The target is an N-acetylmuramoyl-L-alanine amidase from Pseudomonadota.

Target sequence: SSVGIEIVNLGNSTGTWQPFTPGQIKMLIPLLRDIVQRNGVEPQNIVAHSDIAPQRKLDPGPLFPWHLLARQGLGRWYDEAVETAALAQLQTGPLPEASWFQQQLHRLGYDCPQDGQMTPATRRVIAAFQMHYRPSNYDGMPDAQTAAIMMAMK

Starting nanobody, numbered sequentially along the chain: QVQLQESGGGSVQPGGSLTLSCAASGYNITKNDTGWFRQAPGKENEGVAAIVAFTGSLTYADSVKGRFTISRDNAKDTVYLRMNSLKPEDTAIYYCASPSLDRRTLVIYIYWGQGTQVTVSS

Every structure and outcome here comes from computational prediction, not from an assay.

## Variant 1: positions 107 and 110

In the binder's CDR3, V107 touches target E6 and V8, while I110 meets F20 and L28 and pairs with the backbone of V8 and L10. Is V107->N with I110->V predicted to bind more strongly, more weakly or the same?

Result: Far more weakly. The binder cannot be placed reliably. Losing nonpolar surface may be responsible, but neither edit is tested alone.

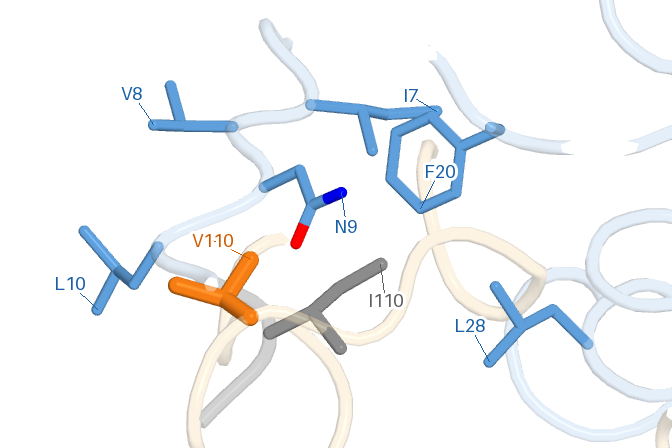
I110->V laid onto the earlier pose, with the old side chain gray, the new one orange, and target residues including V8, L10, F20 and L28 blue. These views use one predicted model apiece and draw its polar contacts as dashes; the text goes by what most predictions agree on, which may be fewer bonds.

## Variant 2: positions 50 and 109

CDR2's A50 rests on target M27 and L31, and CDR3's Y109 on target V8 and L10. Does A50->K with Y109->N enhance predicted affinity over the reference, the best design so far?

Result: No, it is diminished. K50 adds target P30, but N109 loses L10, and framework hydrogen bonds to target G23 and Q24 disappear. Both polar replacements may suit their nonpolar surroundings poorly.

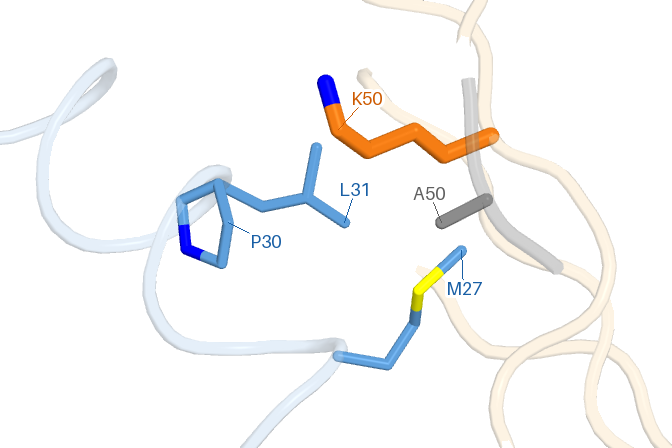
A50->K beside target M27, P30 and L31.

## Variant 3: position 108

CDR3's I108 sits among target I5, I7, L32 and I35, with backbone hydrogen bonds to E6 and V8. What verdict would you give I108->R?

Result: Unfavourable; predicted binding drops sharply, and no dependable pose emerges. This hydrophobic groove probably cannot accommodate a long, charged side chain.

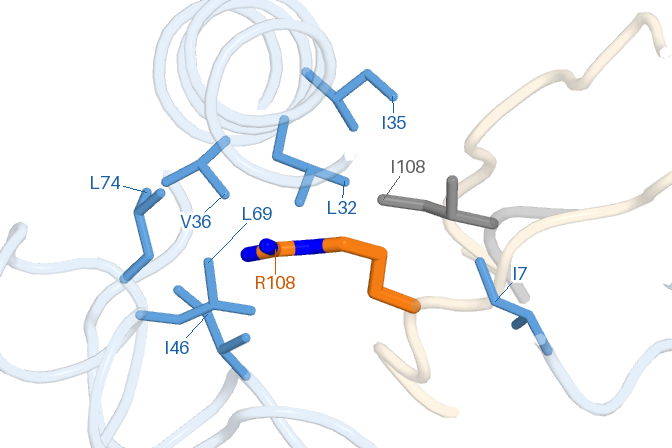
I108->R near target I7, L32, I35 and V36.

## Variant 4: position 33

CDR1's D33 touches target L31 and lies near D34, another negative charge. Does D33->L help, hurt or make no difference?

Result: It hurts predicted binding. Leucine removes the repulsion and contacts target L31, D34 and I35, so the contacts do not explain the loss.

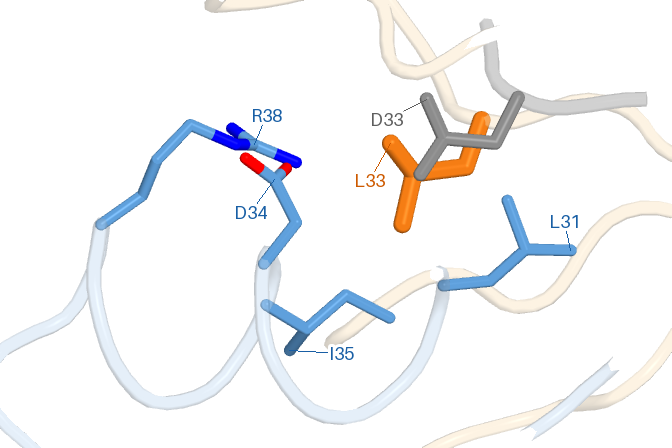
D33->L facing target L31, D34, I35 and R38.

## Variant 5: positions 100 and 106

In CDR3, S100 grazes target I35, while L106 touches V3 and pairs with the backbone of E6. Where does S100->N with L106->M belong: stronger binder, weaker binder or no change?

Result: Essentially no predicted change. N100 stays peripheral, and M106 keeps target V3 without the backbone bond. Methionine seems an adequate nonpolar substitute, but the reference stays.

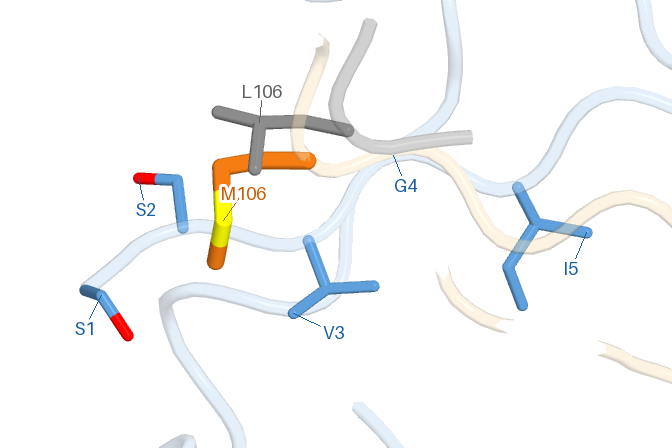
L106->M alongside target V3, G4 and I5.

## Variant 6: positions 59 and 110

CDR2's T59 leans on target M27, and CDR3's I110 on target F20 and L28. Does T59->D with I110->V show enhanced predicted affinity?

Result: No, comparable. D59 only skims target M27 and P30, and V110 retains just F20. Since valine is tolerated here, V107->N becomes the likelier cause of the loss in variant 1.

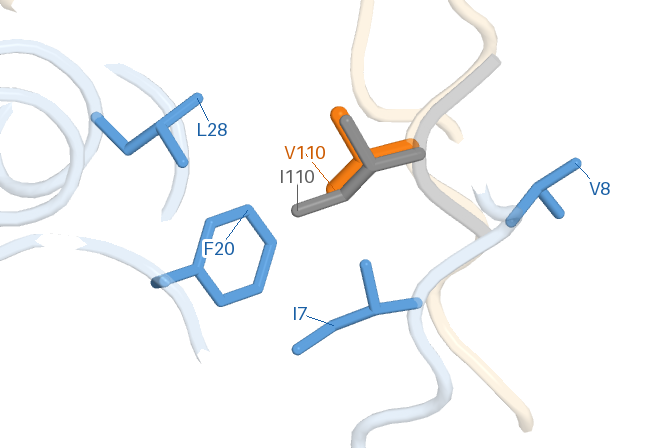
I110->V near target I7, V8, F20 and L28.

## Variant 7: position 106

Binder L106 lies against target V3, its backbone bonded to E6. What is your verdict on L106->I?

Result: Neutral; predicted binding is flat. Like methionine, isoleucine keeps the V3 contact and loses the backbone bond, suggesting that exact shape matters little here.

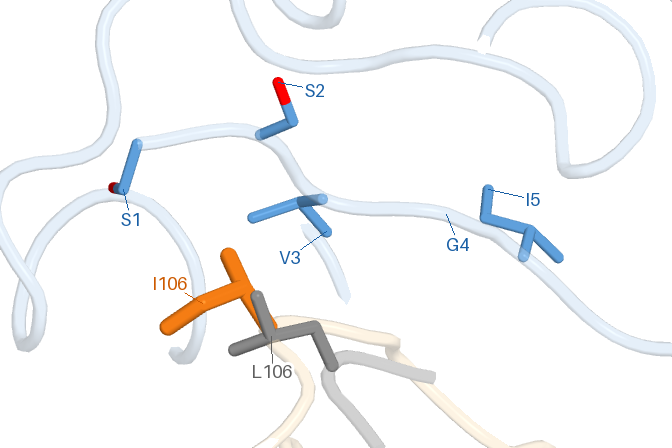
L106->I beside target V3, G4 and I5.

## Variant 8: position 106 again

L106->W puts a large aromatic ring in place of the same leucine next to target V3. Is the edit helpful, harmful or neutral?

Result: Neutral in the prediction. W106 touches target V3 and I5 and preserves the backbone bond to E6. The position appears roomy, with little reward for extra bulk. The starting design remains the reference.

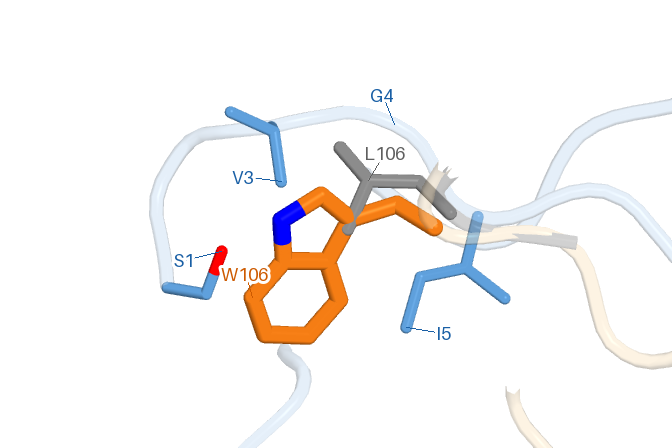
L106->W with target V3, G4 and I5.

## Variant 9: position 33

Binder D33 contacts target L31, close to the like-charged D34. Does D33->P give a stronger binder, a weaker binder or no change?

Result: A stronger predicted binder, and the new reference. P33 meets target L31, D34 and I35, and binder A53 gains a backbone hydrogen bond to D34. CDR3 also shifts along the target strand, with L106 now paired to target G4. Leucine at 33 touches the same residues and also removes the charge, yet fares worse, so proline may act by shaping CDR1.

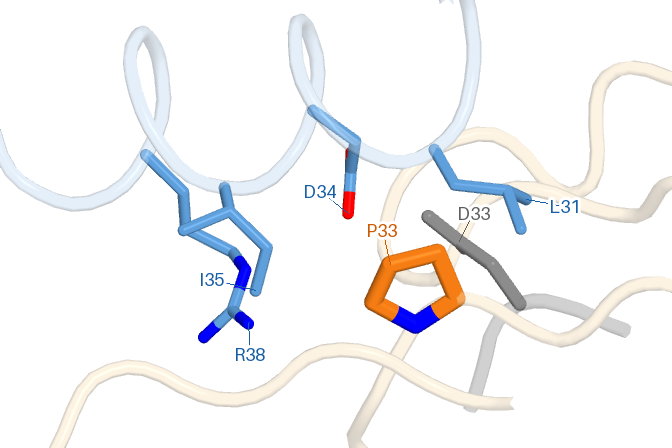
D33->P facing target L31, D34, I35 and R38.

## Variant 10: position 111

In this reference, CDR3's Y111 rests on target V8. Does Y111->P enhance affinity?

Result: No, predicted affinity is greatly diminished. P111 merely brushes target E6, and binder L106 and I108 lose their backbone bonds to target G4. Proline restricts the backbone and lacks an amide hydrogen, so it probably disrupts the strand pairing.

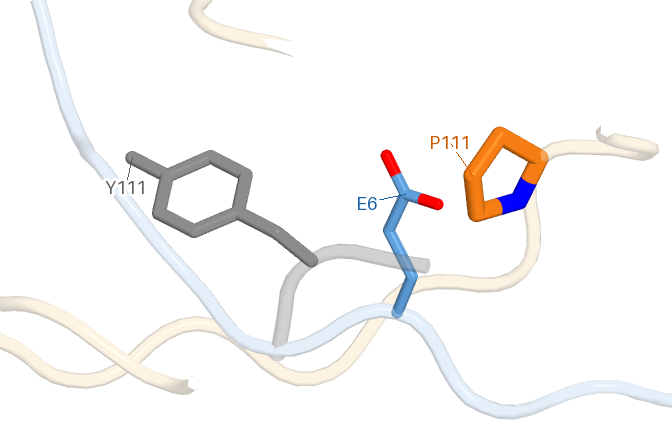
Y111->P near target E6, with the old binder laid onto the new pose.

## Variant 11: positions 52 and 101

CDR2's V52 contacts target P30 and D34, and CDR3's L101 contacts target N39. How would you judge V52->L with L101->Y?

Result: Favourable; predicted binding goes up, and both edits carry forward. L52 adds target L31, Y101 adds V3 and V41, and binder K31 gains a backbone hydrogen bond to target R38. The larger side chains plausibly fill space along the helix, though their contributions cannot be separated.

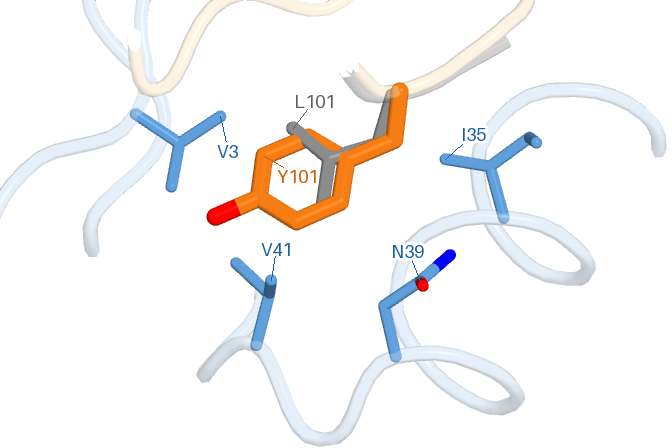
L101->Y among target V3, I35, N39 and V41.

## Variant 12: positions 101 and 107

In CDR3, Y101 spans target V3, N39 and V41, while V107 meets G4, I5 and H49. Does Y101->R with V107->W help, hurt or leave binding alone?

Result: It hurts predicted binding badly. R101 hydrogen-bonds to target N39 but gives up V3 and V41. W107 trades target I5 for V3 and I52, and binder L106 loses its backbone bond to G4. Lost aromatic packing, crowding of the strand or both could be responsible.

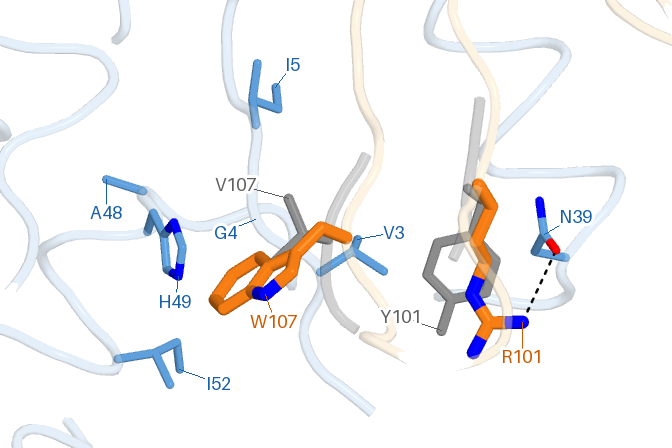
V107->W and Y101->R with target V3, G4, N39, H49 and I52.

## Variant 13: positions 99 and 107

CDR3's P99 lies on target L31 and I35, and V107 on target G4, I5 and H49. Would you sort P99->L with V107->I as stronger, weaker or unchanged?

Result: Stronger in the prediction, and both edits join the reference. L99 adds target L32, I107 keeps G4 and H49 but not I5, and binder Y101 now reaches I35. Fuller coverage of the helix's hydrophobic face may explain the gain, but neither edit can be credited alone.

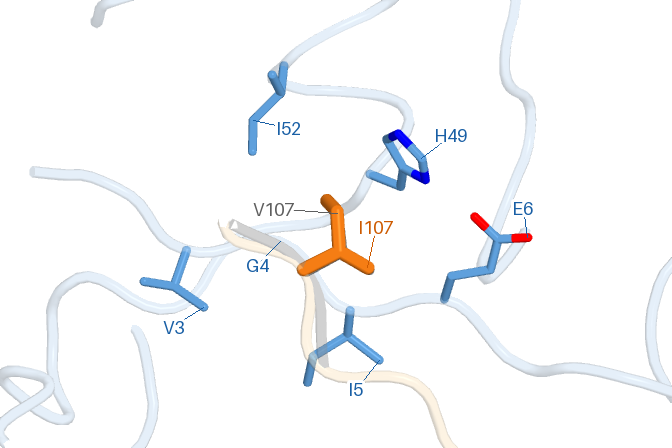
V107->I beside target G4, I5 and H49.

## Variant 14: position 108

Binder I108 now touches target V3 and I35 and pairs with the backbone of G4 and E6. Does I108->S improve on the reference's affinity?

Result: No, computed affinity is much lower. S108 keeps the backbone bonds but loses the side-chain packing, which suggests that strand pairing needs hydrophobic support here.

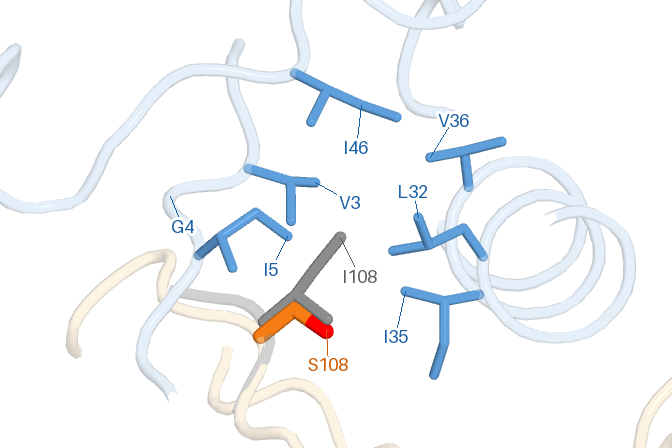
I108->S near target V3, G4, L32 and I35.

## Variant 15: positions 52 and 107

CDR2's L52 covers target P30, L31 and D34, and CDR3's I107 meets target G4 and H49. What verdict fits L52->P with I107->T?

Result: Unfavourable; predicted binding goes down. P52 keeps only target D34, T107 makes only glancing contacts, and binder F54 loses its backbone bond to D34. Both edits shed nonpolar contact, so either may contribute.

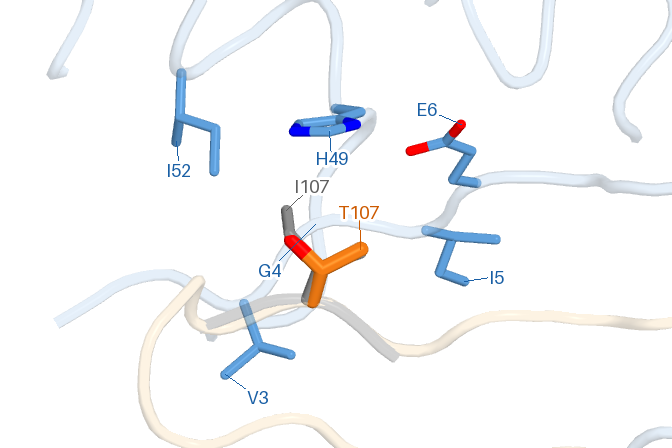
I107->T alongside target V3, G4, E6 and H49.

## Variant 16: positions 50 and 110

CDR2's A50 touches target M27 and L31. CDR3's I110 sits against target I5 and I7, backbone-bonded to E6 and V8. Is A50->F with I110->K helpful, harmful or neutral?

Result: Very harmful to predicted binding, and the pose changes. F50 retains only target M27, while K110 leaves I5 and I7 and hydrogen-bonds to Q24 and the backbone of Q18 and P19. Bulk at 50 or charge at 110 may be incompatible with the earlier fit.

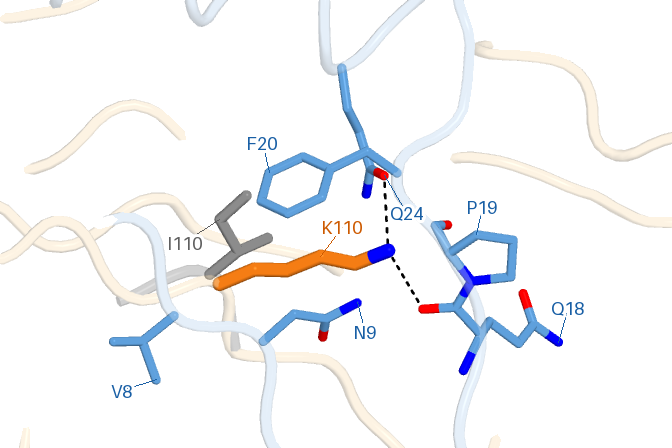
I110->K near target V8, Q18, P19, F20 and Q24, with the old binder laid onto the new pose.

## Variant 17: position 31

CDR1's K31 hydrogen-bonds through its backbone to target R38. Is the K31->Y variant stronger, weaker or unchanged?

Result: About unchanged in predicted binding, so K31 stays. Y31 makes the same bond, which presumably depends little on the side chain.

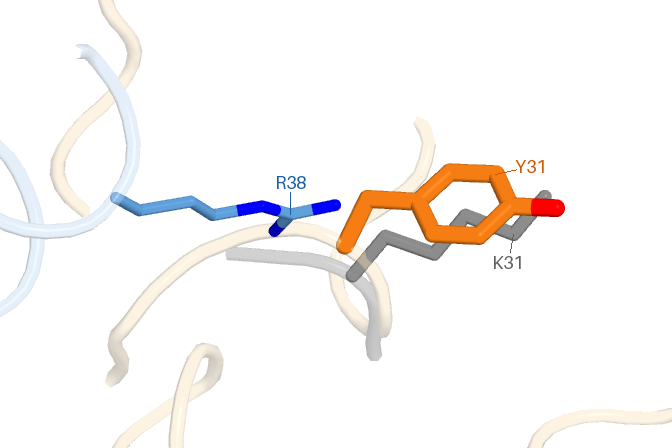
K31->Y next to target R38.

## Variant 18: positions 100 and 108

In CDR3, S100 skims target I35, while I108 nestles against V3 and I35. Does S100->L with I108->F show enhanced affinity?

Result: No, predicted affinity falls steeply. L100 remains peripheral, and F108 keeps the old contacts and backbone bonds while adding target V36 and V41. The contacts do not account for the drop. The ring may be too bulky for the groove, though S100->L cannot be excluded.

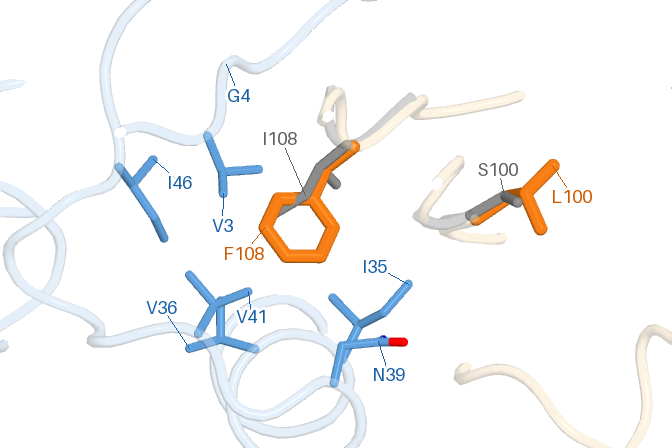
I108->F and S100->L with target V3, I35, V36 and V41.

## Which design comes out best?

Variant 13 does, with far better predicted binding than the start and a confidently modelled interface. It carries D33->P, V52->L, P99->L, L101->Y and V107->I.

Final sequence: QVQLQESGGGSVQPGGSLTLSCAASGYNITKNPTGWFRQAPGKENEGVAAILAFTGSLTYADSVKGRFTISRDNAKDTVYLRMNSLKPEDTAIYYCASLSYDRRTLIIYIYWGQGTQVTVSS

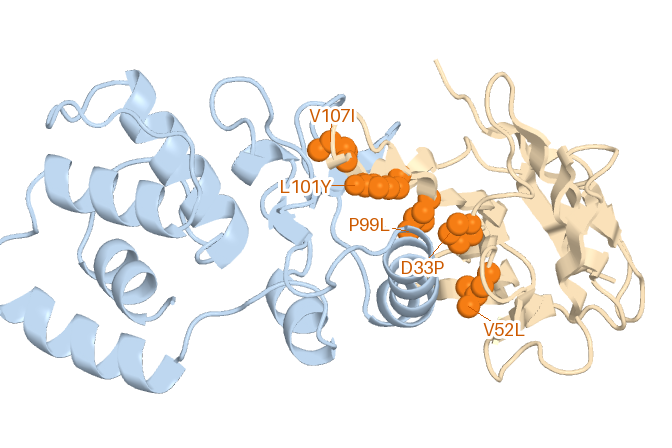
The final complex, with the target pale blue, the binder pale orange and side chains that differ from the start as orange spheres.

## What does this target want from a binder?

The predictions favour a CDR3 strand whose backbone, at 106, 108 and 110 and on into framework W112, pairs with target G4, E6 and V8. Isoleucine is preferred at 108, isoleucine or valine at 107, and a similar aliphatic residue at 110.

Against the target helix, they favour proline at binder position 33, a small residue at 50, leucines at 52 and 99, and tyrosine at 101, though only the proline is tested alone. These cover target M27, L31, L32 and I35, while the CDR1 and CDR2 backbones hydrogen-bond to target R38 and D34. Binder positions 31 and 106 tolerate the replacements tried.

The predictions argue against arginine or serine at 108, proline at 111 and leucine at 33. Less certainly, because the edits come in pairs, they disfavour an aromatic ring at 108, polar or very bulky residues at 107, positive charge at 101 or 110, proline at 52 and large side chains at 50.